The starting design is an antibody Fv, a pair of heavy-chain and light-chain variable domains, set against a helix-turn-helix transcriptional regulator from Anaerococcus. The target sequence may represent a single domain of that protein.

Target: MKEGRFKGVVVIEKVNKRLGNKLRRLRENNGKTQKSLSELFGISVSAISMYETGYRVPSDDIKKKYAAYFNVPVGDIFFAD

Starting design: VH: EVQLVESGGGLVQPGGSLRLSCAASGFTFSSYDMHWVRQAPGKGLEWVAVIILEEDTTAYADSVKGRFTISADTSKNTAYLQMNSLRAEDTAVYYCARDYSYDDPYIAYWGQGTLVTVSS VL: DIQMTQSPSSLSASVGDRVTITCRASQDIIDVLAWYQQKPGKAPKLLIYSADNLQSGVPSRFSGSGSGTDFTLTISSLQPEDFATYYCQQYKDYPYTFGQGTKVEIK

The two are predicted to dock like this:
């Protein structure tokens, strides 16, 4: 995952669609829009959208907000798959 | 103060290669996304590529996929754009850019640009 | 990919005029739209992010509005330094995409 960080070589595109779909379903199953969740977490809709498409992974602070708001252990959301 | 300085532009023949550099300073380099955006002479802005340094993830515009590679060297605070199989339509000023933050990734800071001319 | 279409492509206006530029997305981008100003020979400058948030240091005569697919940049009283080309840009999904630009010229 970090292979291209210290190299001037090709960085392999990496999209975490499994986590992204899981986050989208979690939001949708709880009746939240991307906008309302972005306001709740204090981050942009762009960030939420990119988590759900798999291009970005939430920061540790935002992972905690997902866990707290949806009442699911952080490990079950972010580390079970 | 955020500073982004592009270099490496020049004249190159069709089918050739060129590597652009973007030297960054004034911020924690590895905490931000780095972008390349280009502008052909007399034309509008076209987004080219991003590297998301927190994730080592990249994305590309369809027009450059398979030909261009974005990379970074965090020990040098420098992003790169390797451009291969260059075409006349790749002629443009290439801007390096940085996002505002990981949680709100709009492009907020721009370099001065470096000119790439692809011509026989 | 999300297409961004600006209207008009160019306009002529006088100092003091209210200027309105529109931007339409080919799909719902909610509010994740930025506006940039670019003067000849210069890099673009951020004016507005998240559709309606004014970037620090940008004069209050600039404002943004809209959501979903239809967005507007307004300059309430055009000043001499506002003659430039303006671009909208969505940043909801990769690839990021720009509108084709709107050139604002002195009448």
């Amino acid at each position: 995952m970090k292979e291209g960080r210290f190299k001037g070589v090709v960085v392999i595109e990496k999209v975490n669609k499994r986590l992204g779909n899981k986050l989208r379903r979690l939001r949708e199953n709880n009746g939240k829009t991307q906008k309302s969740l972005s306001e709740l977490f204090g981050i942009s809709v762009s960030a939420i959208s990119m988590y759900e498409t798999g291009y970005r992974v939430p920061s540790d602070d935002i992972k905690k907000k997902y866990a707290a708001y949806f009442n699911v252990p952080v490990g079950d959301i972010f580390f079970a798959d | 103060e955020v500073q982004l300085v592009e270099s490496g532009g020049g004249l190159v023949q069709p089918g050739g290669s060129l590597r652009l550099s973007c030297a960054a300073s004034g911020f924690t380099f590895s905490s931000y996304d780095m972008h390349w955006v280009r502008q052909a002479p007399g034309k509008g802005l076209e987004w080219v590529a991003v590297i998301i340094l927190e994730e080592d993830t990249t994305a590309y515009a369809d027009s450059v996929k398979g030909r261009f590679t974005i990379s970074a060297d965090t020990s040098k605070n420098t992003a790169y754009l390797q451009m291969n199989s260059l075409r006349a339509e790749d002629t443009a000023v290439y801007y390096c850019a940085r996002d505002y933050s990981y949680d709100d990734p709009y492009i907020a800071y721009w370099g001065q640009g470096t000119l790439v001319t692809v011509s026989s | 990919d999300i297409q961004m279409t600006q209207s008009p492509s160019s306009l002529s206006a006088s100092v003091g005029d209210r200027v309105t530029i529109t931007c339409r997305a080919s799909q719902d981008i909610i509010d994740v739209l930025a506006w940039y100003q670019q003067k000849p020979g210069k890099a673009p400058k951020l004016l507005i992010y998240s559709a309606d948030n004014l970037q620090s240091g940008v004069p209050s005569r600039f404002s943004g509005s809209g959501s979903g697919t239809d967005f507007t940049l307004t300059i309430s009283s055009l000043q001499p330094e506002d003659f430039a080309t303006y671009y909208c840009q969505q940043y909801k999904d990769y690839p990021y995409t720009f509108g084709q630009g709107t050139k604002v010229e002195i009448k």

Residues are numbered sequentially along each chain shown, without an antibody numbering scheme. Every structure and outcome described here is computed, and nothing said about binding has been measured.

The heavy chain mainly meets the target's loops. Heavy-chain D33 forms a salt bridge with target R56, while heavy-chain I52, E55 and A59 lie along target Y55 to V57. In CDR-H3, heavy-chain Y102 rests on target R56 and V57, heavy-chain D103 and D104 meet target S44, and heavy-chain P105 sits against target S46, M50 and R56. In the framework, heavy-chain S71 touches target G8.

The light chain mainly covers helical residues. Light-chain I30, D31 and V32 lie over target K35, V45 and S46, and CDR-L3, from light-chain Y91 to Y96, follows target S46, S49, M50 and Y55. Each round alters the running best, initially this design, and is compared with it.

## Round 1: light-chain Y91R

Light-chain Y91R ranks far lower than the starting design and is discarded. The tyrosine lies against target S46 and hydrogen-bonds to it through its backbone. With arginine, no reliable pose is predicted. Arginine could make the same backbone bond, so the likely difficulty is a flexible, charged side chain replacing a ring that supports the loop.

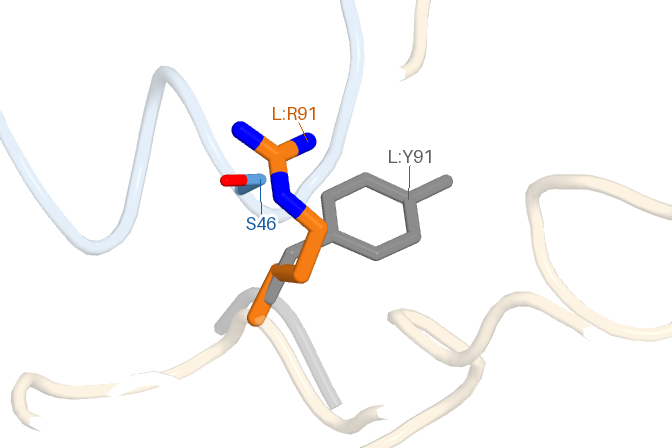
Light-chain Y91R beside target S46, with the variant laid onto the earlier pose; in the close-ups the old side chain is gray, the new one orange and target residues blue. Only one of the repeated predictions is pictured each time, with dashes for its possible hydrogen bonds; the text goes by what most predictions agree on, which may be fewer bonds.

## Round 2: heavy-chain E54S

With heavy-chain E54S the design ranks about level, and the running best is unchanged. Neither glutamate nor serine at this CDR-H2 position holds a steady contact with the target. Nearby, heavy-chain T57 gains a hydrogen bond to the backbone of target K14, without evident benefit. The negative charge at this position appears dispensable.

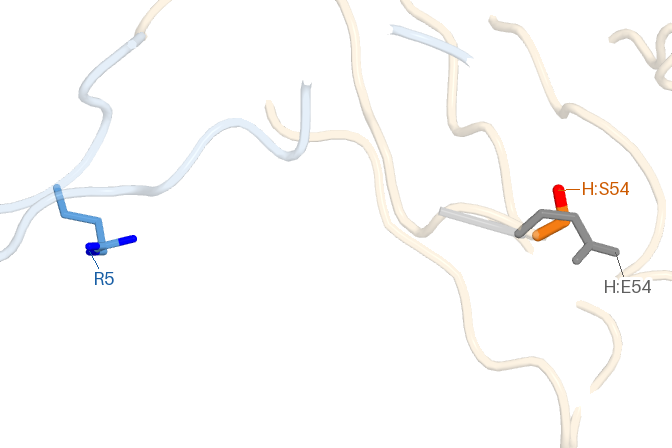
Heavy-chain E54S, shown with target R5.

## Round 3: heavy-chain E54H

Heavy-chain E54H ranks higher and becomes the running best. Histidine, like the glutamate before it, has no steady partner on the target, so the contacts do not explain the gain. Loss of the charge is unlikely to be the whole reason, since serine also removes it and makes no difference.

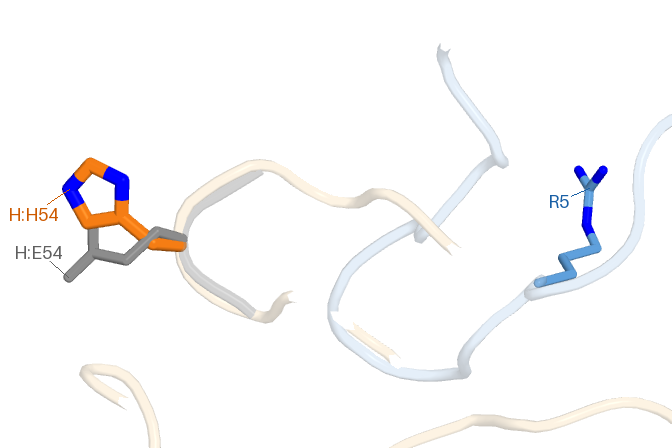
Heavy-chain E54H, shown with target R5.

## Round 4: light-chain K92Y

The design carrying light-chain K92Y ranks far lower and is set aside. The lysine hydrogen-bonds to target S49 through both backbone and side chain. Tyrosine retains the backbone bond, adds a hydrogen bond to target Q34 and lies across target Q34, V45 and S49. Heavy-chain I52 also gains contact with target Y55, but light-chain D93 loses its hydrogen bond to target S49. That loss may outweigh the added packing, which would mean the ring is poorly accommodated among these particular neighbours.

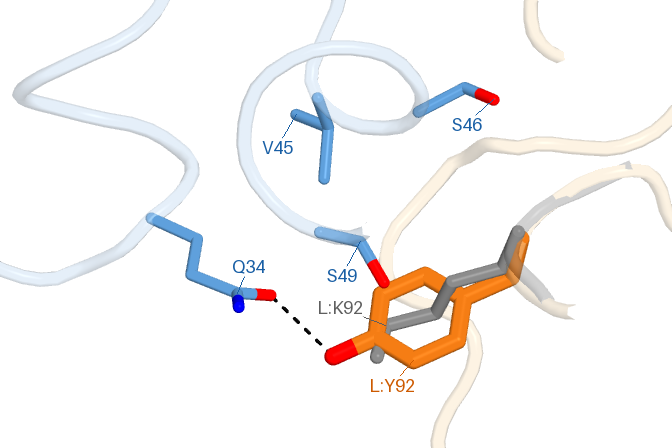
Light-chain K92Y with target Q34, V45, S46 and S49.

## Round 5: light-chain Y96L

Light-chain Y96L ranks far below the running best and is not kept. The tyrosine at the end of CDR-L3 rests on target M50, whereas leucine makes no lasting contact. Light-chain Y94 also loses a hydrogen bond to target R56, although heavy-chain I52 gains contact with target Y55. Methionine packs well against aromatic rings, and the shorter leucine probably cannot supply the same reach or surface.

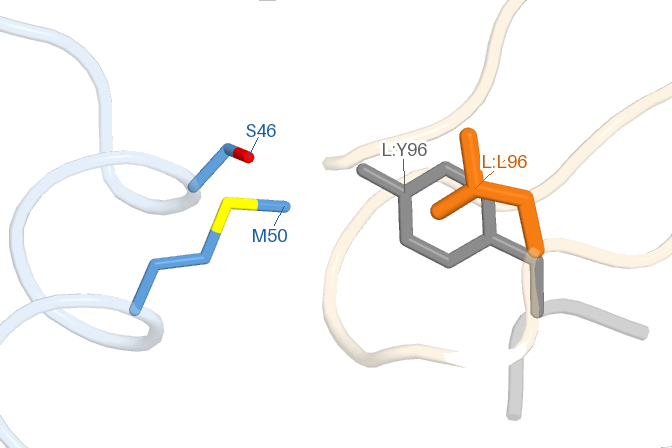
Light-chain Y96L with target S46 and M50.

## Round 6: light-chain N53K

After light-chain N53K the design ranks much as before, and the substitution is not carried forward. This CDR-L2 position has no steady target contact as either asparagine or lysine. The added positive charge presumably lies too far from the interface to matter.

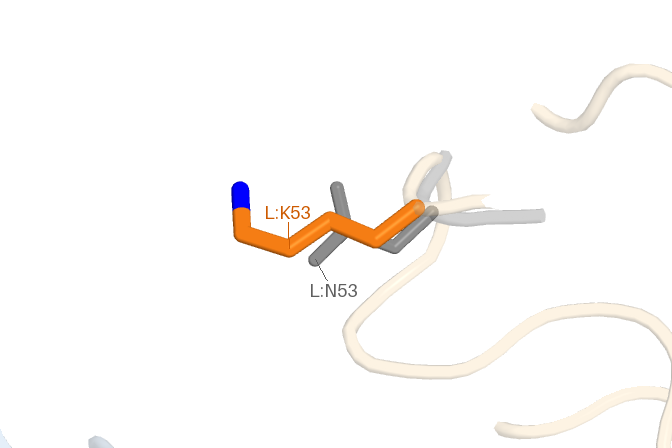
Light-chain N53K, with no target residue close enough to be drawn.

## Round 7: heavy-chain D103G

Heavy-chain D103G ranks far lower, leaving the running best in place. The aspartate lies against target I43, and its backbone hydrogen-bonds to target S44, including a bond between the two main chains. The glycine variant yields no dependable pose. Glycine keeps the bonding atoms but removes the side chain and frees the backbone, so CDR-H3 may no longer hold the shape that presents them.

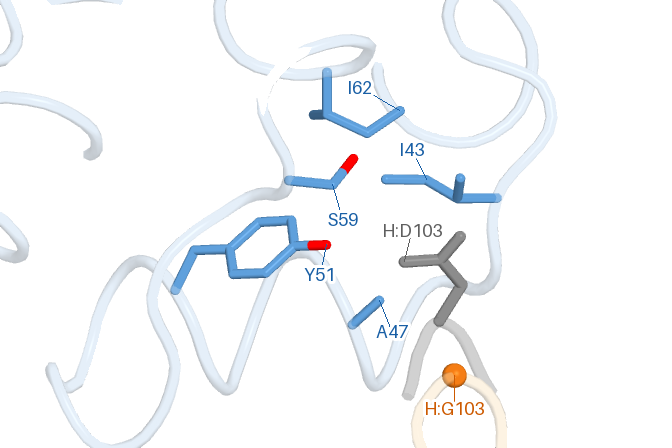
Heavy-chain D103G among target I43, A47, Y51, S59 and I62.

## Round 8: light-chain I30L

With light-chain I30L the design ranks far lower, and isoleucine stays. It sits against target K35 and V45, whereas the leucine variant has no well-defined predicted pose. The two side chains match in size and hydrophobic character but branch at different carbons. The result suggests that shape matters here, either for the fit to the target or for the conformation of CDR-L1.

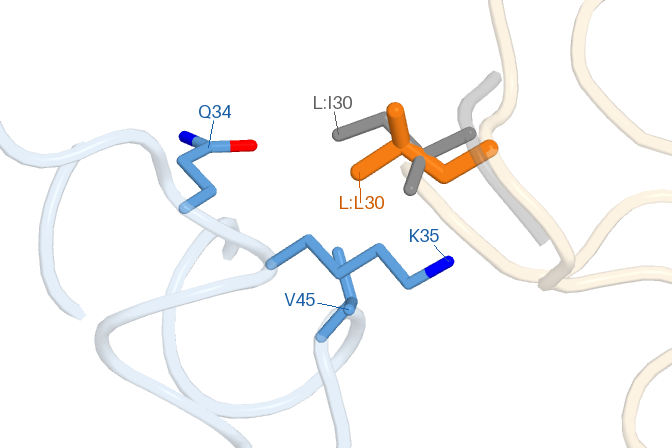
Light-chain I30L with target Q34, K35 and V45.

## Round 9: heavy-chain D33W

Heavy-chain D33W ranks far lower and is dropped. The aspartate in CDR-H1 forms the salt bridge with target R56, and with tryptophan the complex cannot be placed with confidence. An indole ring can stack on arginine, but here it probably deprives that residue of its counter-charge while crowding a site already bordered by CDR-H2 and CDR-H3.

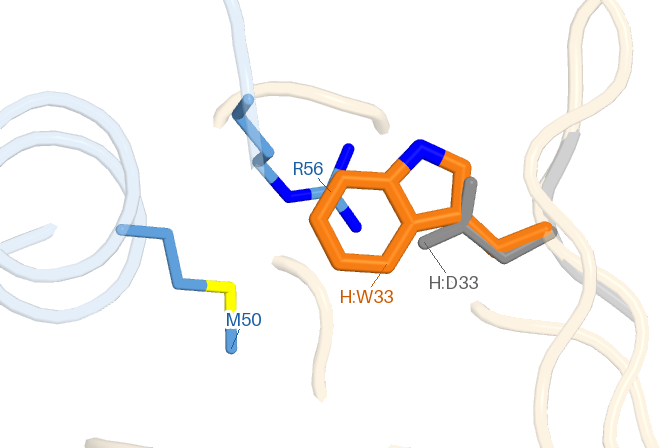
Heavy-chain D33W with target M50 and R56, the variant laid onto the earlier pose.

## Round 10: heavy-chain T57L

The heavy-chain T57L variant ranks far lower and goes no further. In the running best the threonine touches target Y55, and leucine does too. The differences lie elsewhere: light-chain I30 gains contact with target Q34, while target R56 loses both its packing against heavy-chain I52 and its hydrogen bond from light-chain Y94. The larger, nonpolar side chain may shift the binder enough to loosen its hold on that arginine.

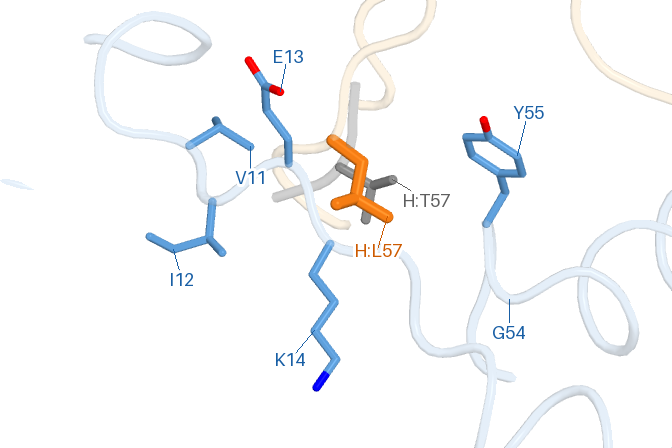
Heavy-chain T57L near target V11 to K14, G54 and Y55.

## Round 11: light-chain V32S

Light-chain V32S ranks higher and joins heavy-chain E54H in the running best. Valine presses against target V45 and S46, which serine only grazes. Meanwhile light-chain K92 gains a hydrogen bond to target Q34 and comes to rest on target V45. A plausible reading is that the smaller side chain lets CDR-L3 settle more closely, so that giving up contact at one position improves the fit of another.

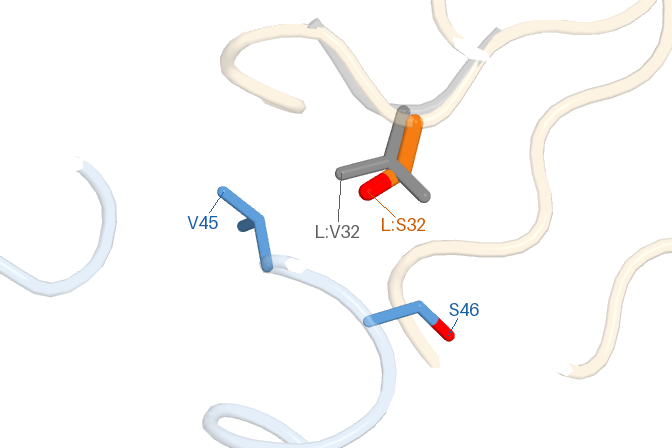
Light-chain V32S with target V45 and S46.

## Round 12: heavy-chain D104S

Heavy-chain D104S ranks lower and is not retained. The aspartate lies against target S44, while the shorter serine scarcely reaches it. Heavy-chain D103 acquires a hydrogen bond to target Y51, which does not make up the difference. The thinner contact or the missing charge could be responsible, and this substitution cannot separate them.

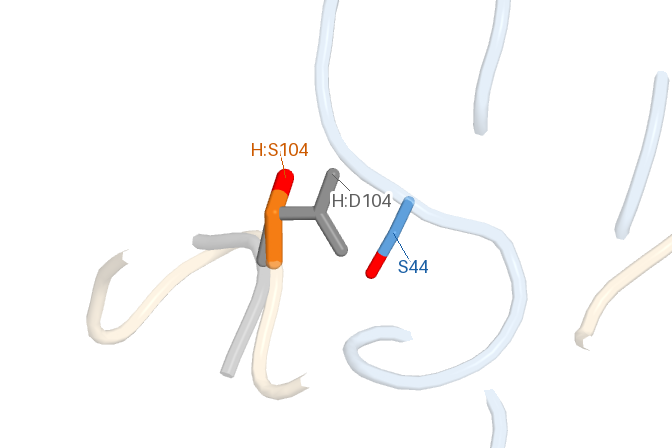
Heavy-chain D104S beside target S44.

## Round 13: heavy-chain T57F and light-chain S32M

Together, heavy-chain T57F and light-chain S32M rank far lower, and neither is kept. Beforehand, the threonine touches target Y55 and the serine just brushes target V45 and S46; afterwards, no convincing pose emerges. Both substitutions add nonpolar bulk where earlier rounds favor the smaller residue. Crowding is plausible at either site, but the loss cannot be assigned to one of them.

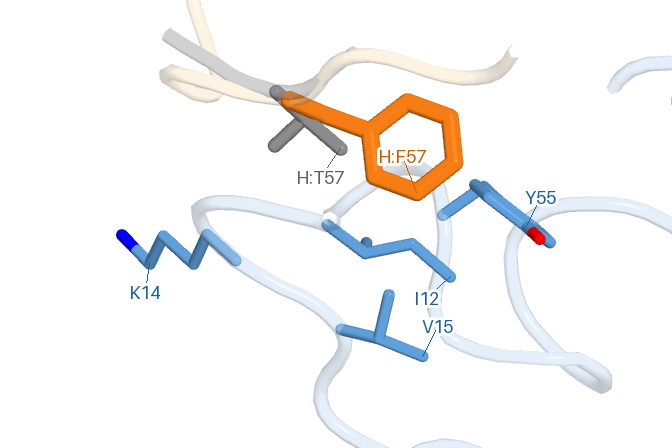
Heavy-chain T57F with target I12, K14, V15 and Y55, the variant laid onto the earlier pose.

## Round 14: heavy-chain D33L and light-chain S32L

Heavy-chain D33L combined with light-chain S32L ranks far lower, so the running best stands. The salt bridge to target R56 disappears, and heavy-chain L33 finds no steady partner. The binder adopts a different pose, in which light-chain L32 meets target M50, whereas the serine lay beside target V45 and S46. As in round 9, replacing the aspartate accompanies loss of the original pose, although here the bulkier light-chain residue may share the responsibility.

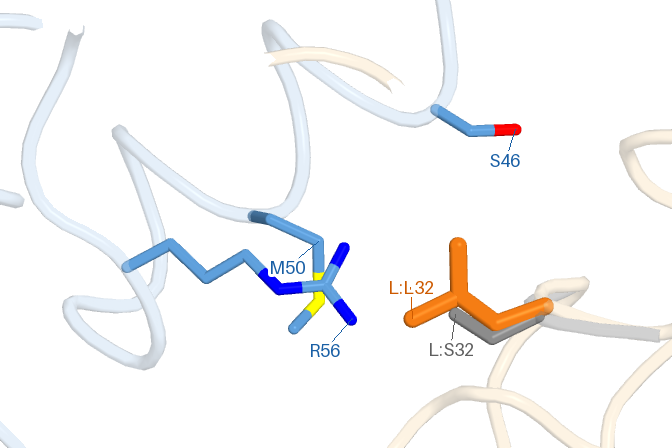
Light-chain S32L with target S46, M50 and R56, the old binder laid onto the new pose.

## Round 15: heavy-chain I52A

Heavy-chain I52A ranks far lower than the running best and is discarded. Isoleucine lies against target Y55 and R56, and alanine keeps neither contact. The surroundings rearrange: heavy-chain I51 meets target V11, heavy-chain T57 hydrogen-bonds to the backbone of target Y55, and light-chain K92 leaves target V45. A methyl group is probably too small to support the target loop, and the effect appears to extend across the interface.

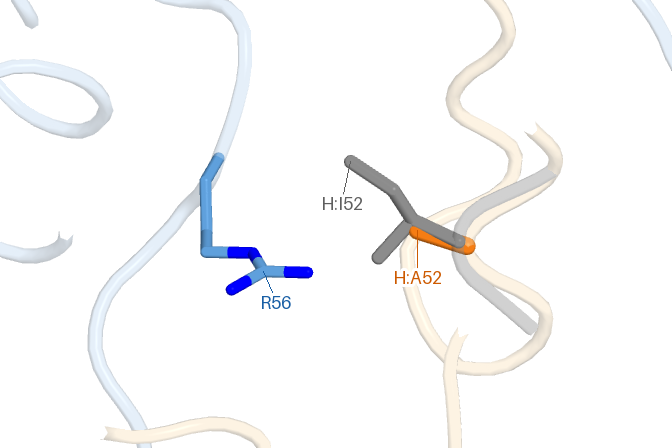
Heavy-chain I52A with target R56, the old binder laid onto the new pose.

## Round 16: light-chain K92Y/D93N

Light-chain K92Y/D93N ranks higher and becomes the running best. Like the lysine, light-chain Y92 hydrogen-bonds to target Q34, packs against target V45 and S49, and keeps the backbone bond to S49. It gives up the side-chain bond to that serine and adds packing on target Q34. Light-chain D93 bonded only to target S49, whereas asparagine also bonds to that residue's backbone and to target T53, and lies against target M50 and T53. Heavy-chain Y102 gains contact with target V57.

The tyrosine makes the same contacts as in round 4, so the reversal probably arises from its surroundings. Asparagine can donate as well as accept hydrogen bonds, which lets it engage a backbone carbonyl as aspartate cannot. However, D93N is never tested alone, and light-chain S32 is also new since round 4, so no single substitution can take the credit.

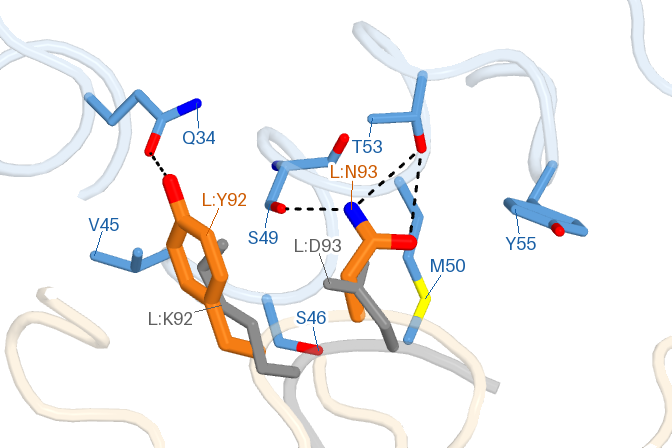
Light-chain K92Y/D93N with target Q34, V45, S46, S49, M50, T53 and Y55.

## The resulting design and the target's preferences

The best design overall is that of round 16, carrying heavy-chain E54H and light-chain V32S/K92Y/D93N. It ranks far higher than the start, and its interface is predicted with confidence.

Final design: VH: EVQLVESGGGLVQPGGSLRLSCAASGFTFSSYDMHWVRQAPGKGLEWVAVIILHEDTTAYADSVKGRFTISADTSKNTAYLQMNSLRAEDTAVYYCARDYSYDDPYIAYWGQGTLVTVSS VL: DIQMTQSPSSLSASVGDRVTITCRASQDIIDSLAWYQQKPGKAPKLLIYSADNLQSGVPSRFSGSGSGTDFTLTISSLQPEDFATYYCQQYYNYPYTFGQGTKVEIK

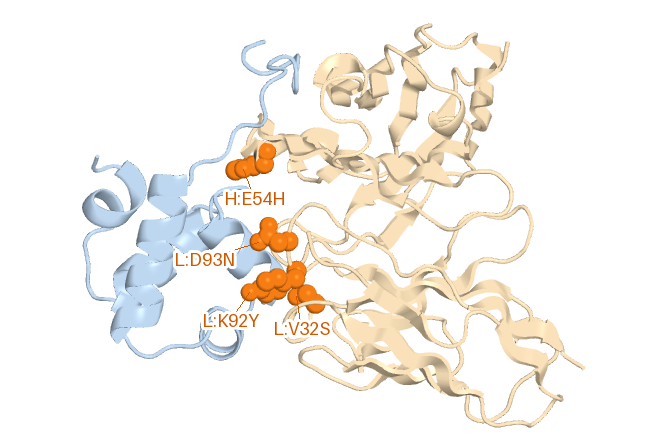
The whole final complex, with the target pale blue, the binder pale orange and the side chains that differ from the start as orange spheres.

In this model, CDR-H2 and heavy-chain framework residues S71 to S75 also meet target R5 to G8, including a salt bridge between heavy-chain D73 and target R5. No round tests those framework positions, so their contribution is uncertain.

Around the target's loops, the predictions favor an aspartate at heavy-chain 33 to pair with target R56, and aspartates at heavy-chain 103 and 104 beside target S44. They prefer threonine to bulkier nonpolar residues at heavy-chain 57, and isoleucine to alanine at heavy-chain 52, although that isoleucine is not among the final model's steady contacts. Histidine is favored at heavy-chain 54 for reasons the contacts leave open.

Over the target's helices, they favor isoleucine at light-chain 30 against target K35 and V45, a small serine at light-chain 32, and tyrosines at light-chain 91 and 96 against target S46 and M50. Tyrosine at light-chain 92 is favored in company with light-chain N93 and S32, where it and the asparagine span target Q34, S49 and T53. The changes to avoid, on these predictions, are removing the counter-charge to target R56, trimming CDR-H3 beside target S44, replacing the light-chain tyrosines at 91 and 96, and adding bulk at heavy-chain 57 or light-chain 32.